Q: How does a nanobody hold on to a site that mixes charged side chains, exposed backbone and nonpolar patches, spread over helices, strands and loops? The target is a PadR N-terminal domain-containing transcription regulator from unclassified Theionarchaea.

Its sequence, possibly a single domain, is: MLSFHDGLILMLLAQKEMYGYELMKSLGEFTSGIYEPKSGTLYPALKRLEKRGLISSRMREVEGNTLKYYRITDKGKKRLERMWTIISRIQGLRSKIGV

The starting nanobody is: EVQLVESGGGVVQPGRSLRLSCAASGFTFSEYFMHWVRQAPGKGLEWIGNIFSDDPPLYNPSLKSLVTISRDDSTNTLYLQMNSLRAEDTAIYYCARSDDFITGTKVNARFFDSWGKGTLVTVSS

Folding the sequences together gives this model.
């Protein structure tokens, strides 16, 4: 089962390819600081998502260093669409319960 | 409060071996990428390798046959074993921490969030 935090990772990687620091900062910004994982939390999540084929990685040279960049796969996009359906239903429910 | 302290440097003869240590404090050691980096006189920073979590260490390809990185989580200590030392291995050796998966051969220091003061290794013929 895909966690809520894994879904956030997929959503951000669906916008563009990112390396670990970019993704950490993007998660923190998107969640207003509620979820800004460090490498000890983020990297195991990325490894799990890659093992399941939902993301892939490649090496890129940035300012003299070689960094691992992550991107969403077609399988990941399909999984995200299923999650998006649930998110849309939650938003619809929110208006029905007045919050 | 993050501290990285290297030790074990000194003067050694070519062909000998040396083990460097990096004592870490102020953070949970296994949750970060821990690196060895060196700087020869008049040269830029050269990445030696790293270790993270339960993953095997990764190395600069040009140094892989000469070095071994290990760690002891019970003492928060990172180690660098260097074998068959050569004059060109003379350098200041640094312990460094990052949140990113970083490899390569060159180093841009801005990608590392903590550095030790370094320990000098002199290989004299």
């Amino acid at each position: 089962m895909l966690s809520f935090h894994d879904g956030l990772i997929l959503m951000l990687l669906a916008q563009k390819e990112m390396y670990g620091y970019e993704l950490m900062k993007s998660l923190g910004e998107f969640t207003s600081g509620i979820y800004e994982p460090k490498s000890g939390t983020l990297y195991p999540a990325l490894k799990r998502l890659e093992k399941r084929g939902l993301i892939s990685s490649r090496m890129r040279e940035v300012e003299g260093n070689t960094l691992k960049y992550y991107r969403i796969t077609d399988k990941g996009k399909k999984r995200l669409e299923r999650m998006w359906t649930i998110i849309s239903r939650i938003q619809g429910l929110r208006s029905k319960i007045g919050v | 409060e993050v501290q990285l302290v290297e030790s074990g440097g000194g003067v050694v003869q070519p062909g000998r071996s040396l083990r460097l240590s990096c004592a870490a404090s102020g953070f949970t050691f296994s949750e970060y990428f821990m690196h060895w980096v060196r700087q020869a006189p008049g040269k830029g920073l050269e990445w030696i390798g790293n270790i993270f979590s339960d993953d095997p260490p990764l190395y600069n390809p040009s140094l892989k046959s000469l070095v071994t990185i290990s760690r002891d989580d019970s003492t928060n200590t990172l180690y660098l074993q260097m074998n068959s030392l050569r004059a060109e291995d003379t350098a200041i050796y640094y312990c460094a921490r990052s949140d990113d998966f970083i490899t390569g051969t060159k180093v841009n220091a801005r990608f590392f969030d903590s550095w030790g003061k370094g320990t000098l290794v002199t290989v004299s013929s």

A: Charges need partners, buried backbone needs hydrogen bonds, and nonpolar patches need a matching shape. Every structure and outcome here comes from prediction rather than measurement. Each design is compared with the template, the best design so far. Numbering runs sequentially along each chain, without an antibody scheme.

Q: What does glutamine in place of Asn108, in the binder's CDR3, do?

A: It is predicted to diminish binding. Asn108 hydrogen bonds to the side chain and backbone of target Glu63, while its own backbone bonds to target Asn65. The glutamine design has no reliable pose, but an extra methylene plausibly carries the amide past its partners.

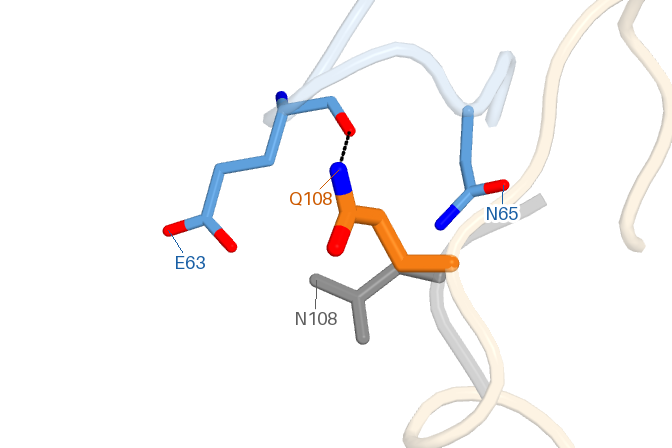
Glutamine (orange) in place of Asn108 (gray), with target Glu63 and Asn65 in blue. The close-ups each come from a single predicted structure, whose polar contacts are dashed; only those that persist from model to model count as bonds in the text.

Q: And asparagine in place of Asp55, in CDR2?

A: That design is inferior by the score. Asp55 forms a salt bridge with Lys47 on a target helix. Asparagine has a similar shape but no charge, which probably accounts for the loss, though its placement is uncertain.

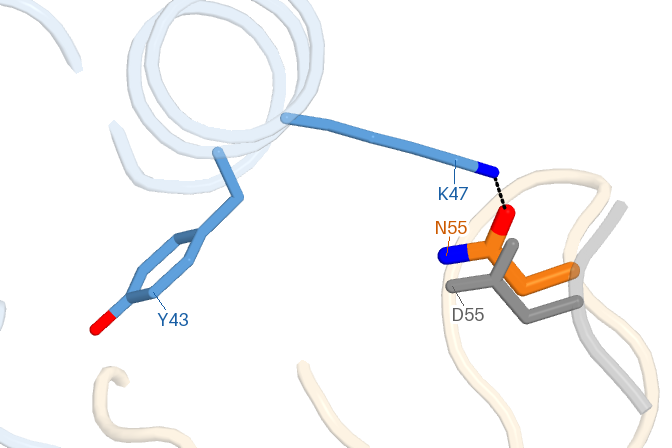
Asparagine in place of Asp55, with target Tyr43 and Lys47.

Q: How does asparagine in place of Ile102, in CDR3, fare?

A: It is predicted to be severely damaging. Ile102 rests against Asn65 and Leu67 on a target strand. No dependable pose emerges with asparagine, whose polar amide is presumably a poor neighbour for leucine.

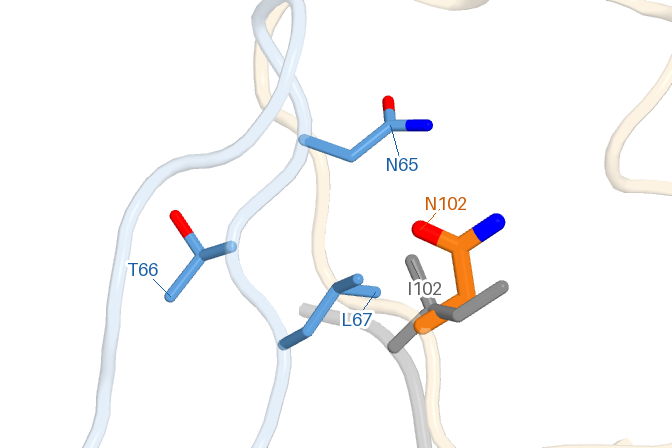
Asparagine in place of Ile102, beside target Asn65, Thr66 and Leu67.

Q: What about proline in place of the binder's adjacent Thr103?

A: This mutation is predicted to diminish binding sharply. Thr103 makes a backbone-to-backbone hydrogen bond with target Thr66. Proline lacks an amide hydrogen and restricts the chain, either of which could disrupt that pairing. The design cannot be placed with confidence.

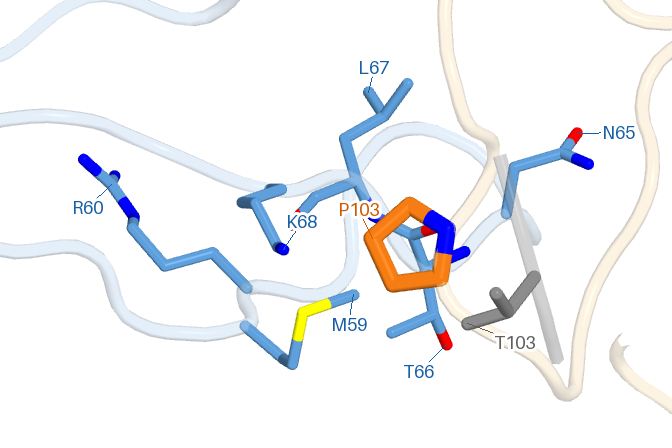
Proline in place of Thr103, overlaid on the template's pose, with target Met59, Arg60 and Asn65 through Lys68.

Q: And valine in place of Thr103?

A: By the score it is inferior, and its contacts are unresolved. Valine trades threonine's hydroxyl for a methyl but could still offer the backbone bond to target Thr66, so the old contact does not explain the result.

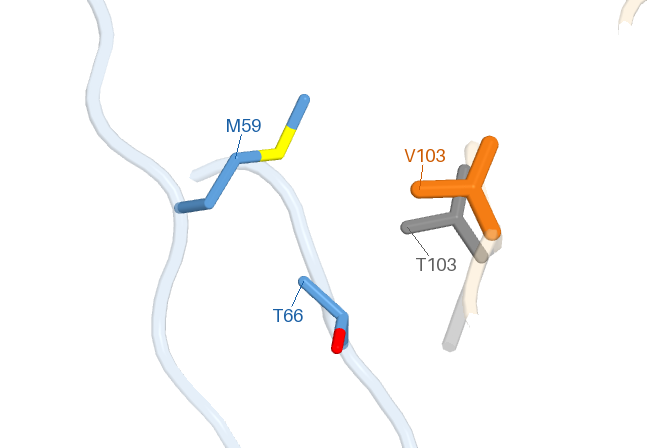
Valine in place of Thr103, with target Met59 and Thr66.

Q: In CDR1, what comes of tryptophan in place of Tyr32?

A: It is predicted to be tolerated, without gain, so tyrosine stays. Tyr32 only grazes target Lys38 and Ser39, and tryptophan just brushes Ser39. Neither ring seems to contribute much in this pose.

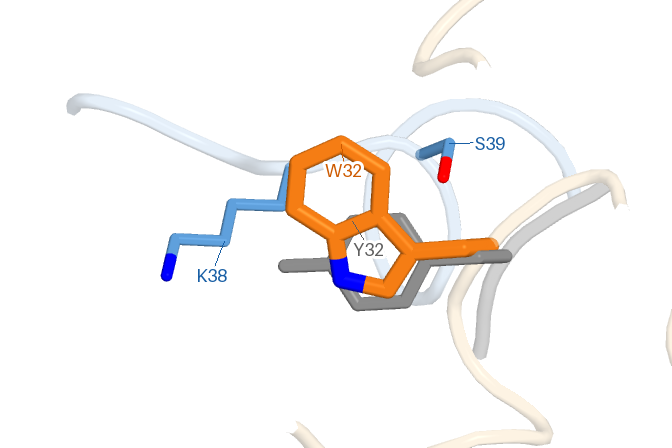
Tryptophan in place of Tyr32, near target Lys38 and Ser39.

Q: What happens with arginine in place of the binder's Asp55?

A: The mutation is predicted to be damaging. There is no trustworthy pose, but a positive side chain cannot replace the salt bridge to target Lys47. Together with the asparagine result, this suggests that the negative charge matters.

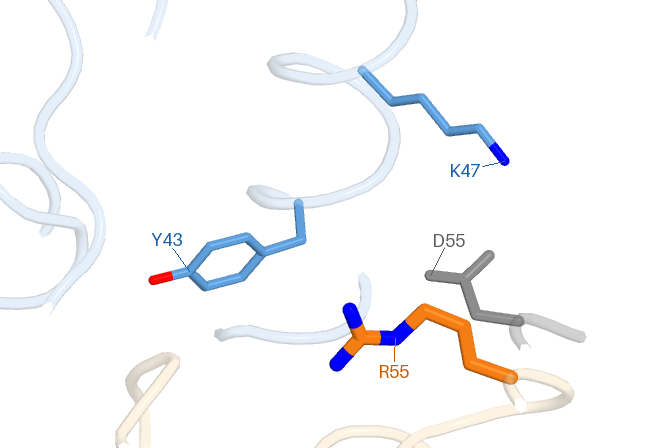
Arginine in place of Asp55, with target Tyr43 and Lys47.

Q: And valine in place of Ile102, in CDR3?

A: It is predicted to boost binding, and this design becomes the template. Valine still lies against target Asn65 and Leu67. The backbones of binder Asp99 and Thr103 gain hydrogen bonds to target Ser39 and Asn65, respectively. Meanwhile, binder Glu31 loses its backbone bond to Ser39, and binder Asp100 leaves target Tyr19. A smaller nonpolar group may let the loop settle better along the strand.

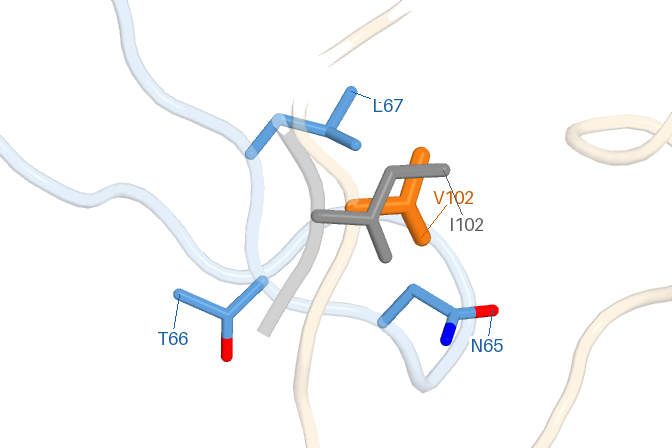
Valine in place of Ile102, beside target Asn65, Thr66 and Leu67.

Q: What does methionine in place of Gly104 do in that loop?

A: The design is far inferior by the score. Gly104 hardly meets target Thr66, and methionine yields no convincing pose, so direct contacts explain little. The loop may need glycine's small size or backbone freedom.

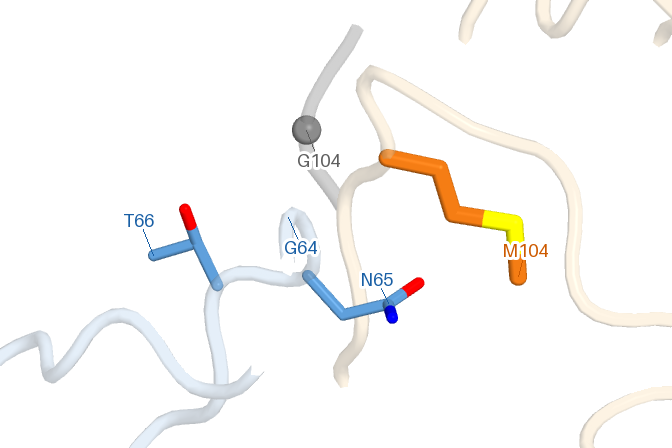
Methionine in place of Gly104, with target Gly64, Asn65 and Thr66.

Q: And histidine in place of Gly104?

A: It is predicted to diminish binding greatly. Glycine's glancing contact with target Thr66 again gives way to an uncertain pose. Two dissimilar side chains faring so poorly hints that having a side chain at all is the difficulty.

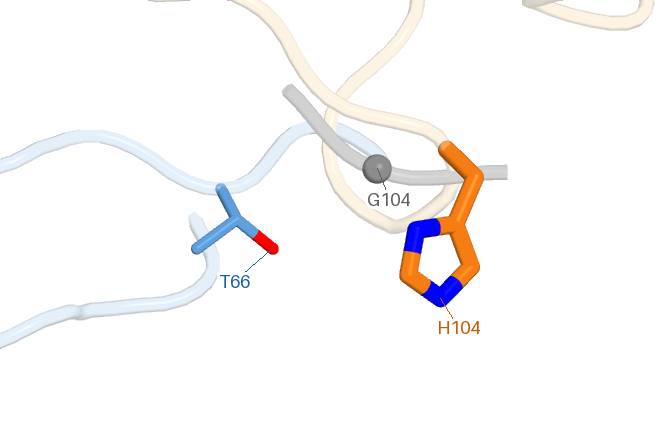
Histidine in place of Gly104, overlaid on the template's pose, with target Thr66.

Q: How about phenylalanine in place of Tyr32, in CDR1?

A: The two are comparable by the score, and the template is unchanged. Tyrosine skims target Lys38, whereas phenylalanine makes no consistent contact. The hydroxyl appears dispensable in this template.

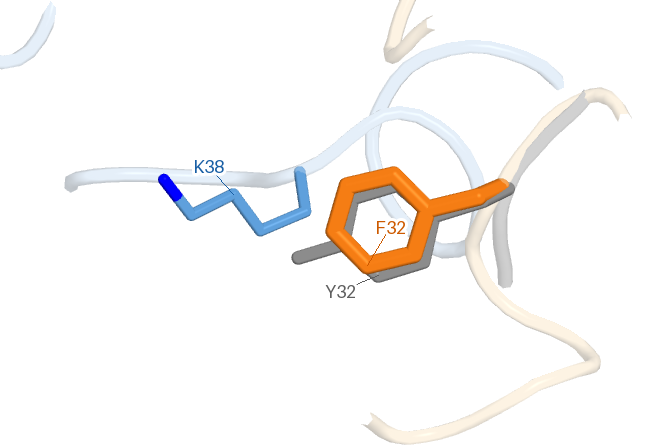
Phenylalanine in place of Tyr32, near target Lys38.

Q: And valine in place of its neighbour Phe33?

A: That is predicted to be highly damaging. Phe33 presses against Ser39 and Tyr43 on a target helix. The valine design has no settled pose, and its short side chain probably cannot cover the surface that the ring does.

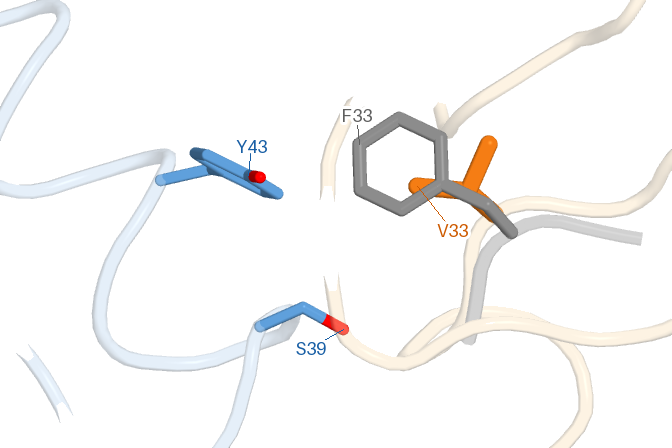
Valine in place of Phe33, with target Ser39 and Tyr43.

Q: What follows from methionine in place of Thr103, in CDR3?

A: It is predicted to be advantageous, and joins Val102 in the template. Methionine keeps the backbone hydrogen bonds to target Asn65 and Thr66 and adds packing against Thr66. Its long, flexible side chain may reach surface that threonine and valine cannot.

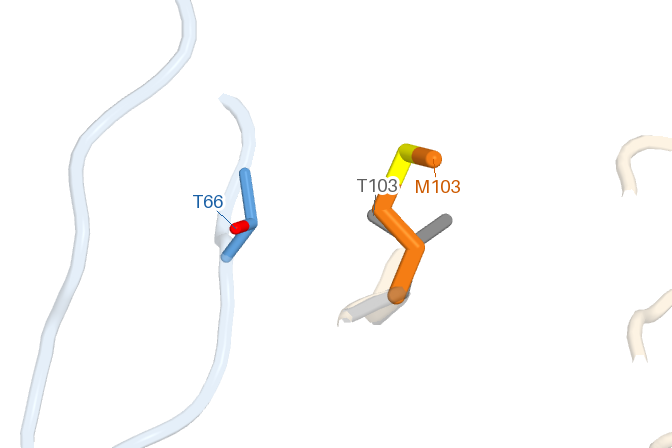
Methionine in place of Thr103, beside target Thr66.

Q: What about tyrosine in place of Phe101, in the same loop?

A: This is predicted to diminish binding steeply. Phe101 nestles among target Tyr43, Met59, Leu67 and Lys68. Tyrosine's placement is unreliable, but its hydroxyl might crowd this patch or be buried without a partner.

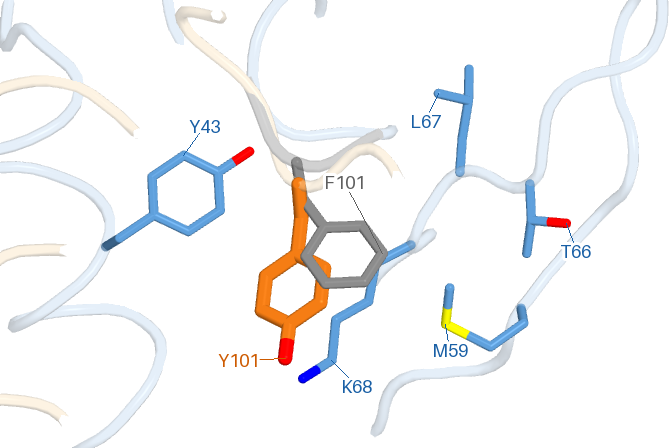
Tyrosine in place of Phe101, with target Tyr43, Met59, Thr66, Leu67 and Lys68.

Q: And proline in place of Asp99, near the start of CDR3?

A: The design is far superior by the score and becomes the template. Like aspartate, proline lies against target Tyr21 and hydrogen bonds through its backbone to target Ser39. The contact changes are elsewhere: binder Glu31 gains hydrogen bonds to the backbone and side chain of target Thr41, and binder Tyr32 settles on target Lys38, while binder Phe101 loses target Tyr43. Proline may hold CDR3 in a shape that also seats CDR1 better.

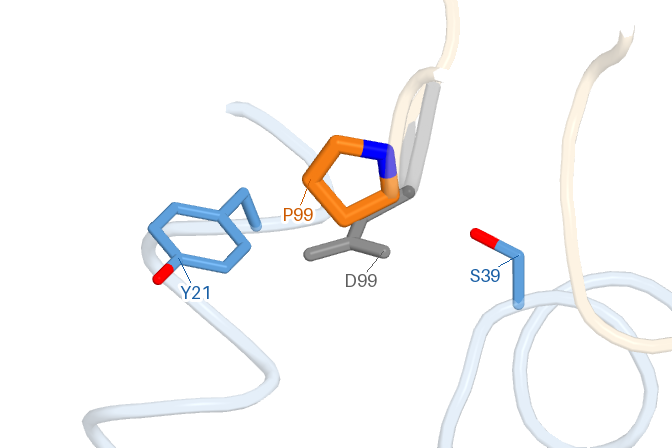
Proline in place of Asp99, with target Tyr21 and Ser39.

Q: What does threonine in place of the binder's Met103 do now?

A: The reversal is predicted to be tolerated, with no real change, and methionine stays. Threonine gives up the packing on target Thr66 but keeps the backbone bonds to Asn65 and Thr66. With Pro99 present, that packing seems to matter less, so a mutation's value can depend on its surroundings.

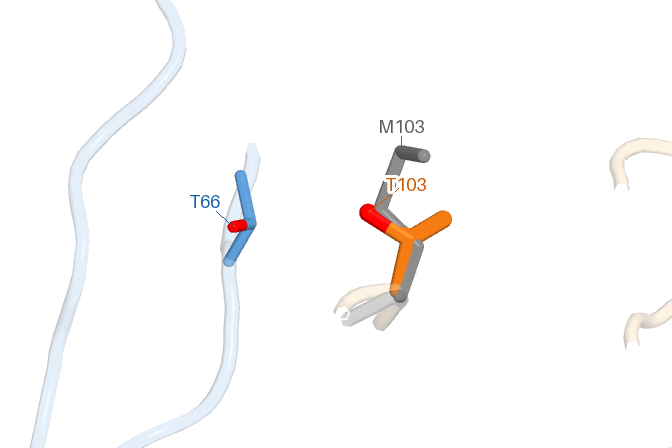
Threonine in place of Met103, beside target Thr66.

Q: And leucine in place of the binder's Pro99?

A: It is predicted to be very damaging. Leucine retains the contacts with target Tyr21 and Ser39, and binder Phe101 regains target Tyr43. However, binder Glu31 loses its packing on target Lys38 and its bonds to the backbone of target Gly40 and Thr41. Proline's benefit therefore seems to come from its ring more than from removing a charge.

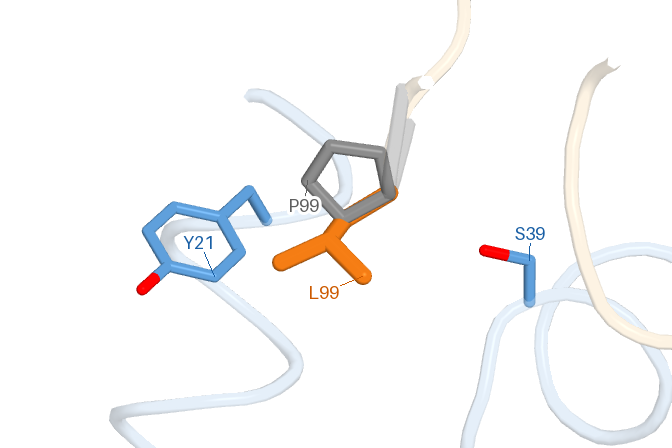
Leucine in place of Pro99, with target Tyr21 and Ser39.

Q: How does threonine in place of Val102, in CDR3, compare?

A: It is inferior by the score. Threonine exchanges valine's packing on target Asn65 and Leu67 for a hydrogen bond to Asn65, and binder Met103 and Lys106 lose their backbone bonds to that residue. As with asparagine here, a polar group appears to cost more than it supplies.

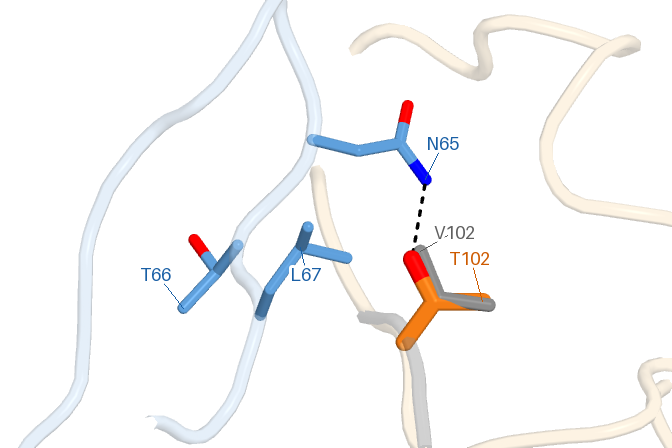
Threonine in place of Val102, beside target Asn65, Thr66 and Leu67.

Q: Which design is best overall?

A: The one carrying Pro99, Val102 and Met103. It is far superior to the start by the score, and its interface is predicted with confidence.

Its sequence is: EVQLVESGGGVVQPGRSLRLSCAASGFTFSEYFMHWVRQAPGKGLEWIGNIFSDDPPLYNPSLKSLVTISRDDSTNTLYLQMNSLRAEDTAIYYCARSPDFVMGTKVNARFFDSWGKGTLVTVSS

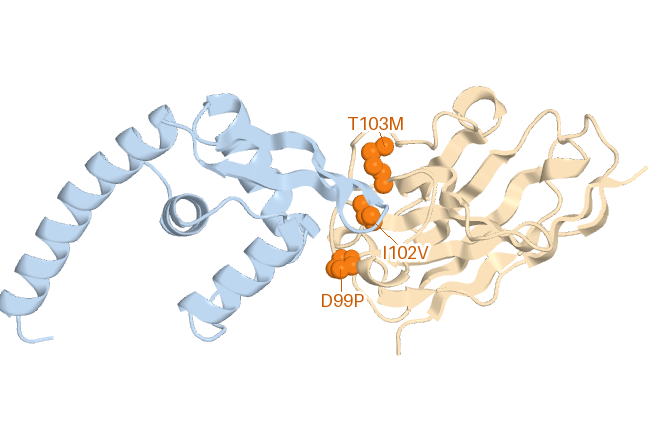
The whole final complex, with the target pale blue, the binder pale orange and the side chains that differ from the start as orange spheres.

Q: What does this target want from a binder?

A: The predictions favor a CDR3 that follows the target's strand, with backbone hydrogen bonds from binder positions 103, 106 and 108 to target Asn65, and from 103 to Thr66. Within that loop they favor proline at 99, phenylalanine at 101, a small nonpolar valine at 102, glycine at 104 and asparagine's short amide at 108. Methionine or threonine serves at 103 once Pro99 is present. Binder Asp100 bonds to the backbone of target Gly20 and Tyr21, binder Arg110 pairs with target Glu63, and binder Phe111 covers target Val62 and Leu67, though no mutation tests these.

On the helical side, the favored design has binder Glu31 bonding to target Thr41, the rings of binder Phe33 and Phe52 against target Tyr43, and an acid at 55 facing target Lys47. Of these, only 33 and 55 are tested. Binder position 32 accepts other aromatic rings, at least before Pro99 is introduced.

In the binder, the predictions argue against shrinking Phe33, removing the charge at 55, lengthening Asn108 and adding polar groups at 101 or 102. They also disfavor leucine at 99, proline or valine at 103, and bulky side chains at 104.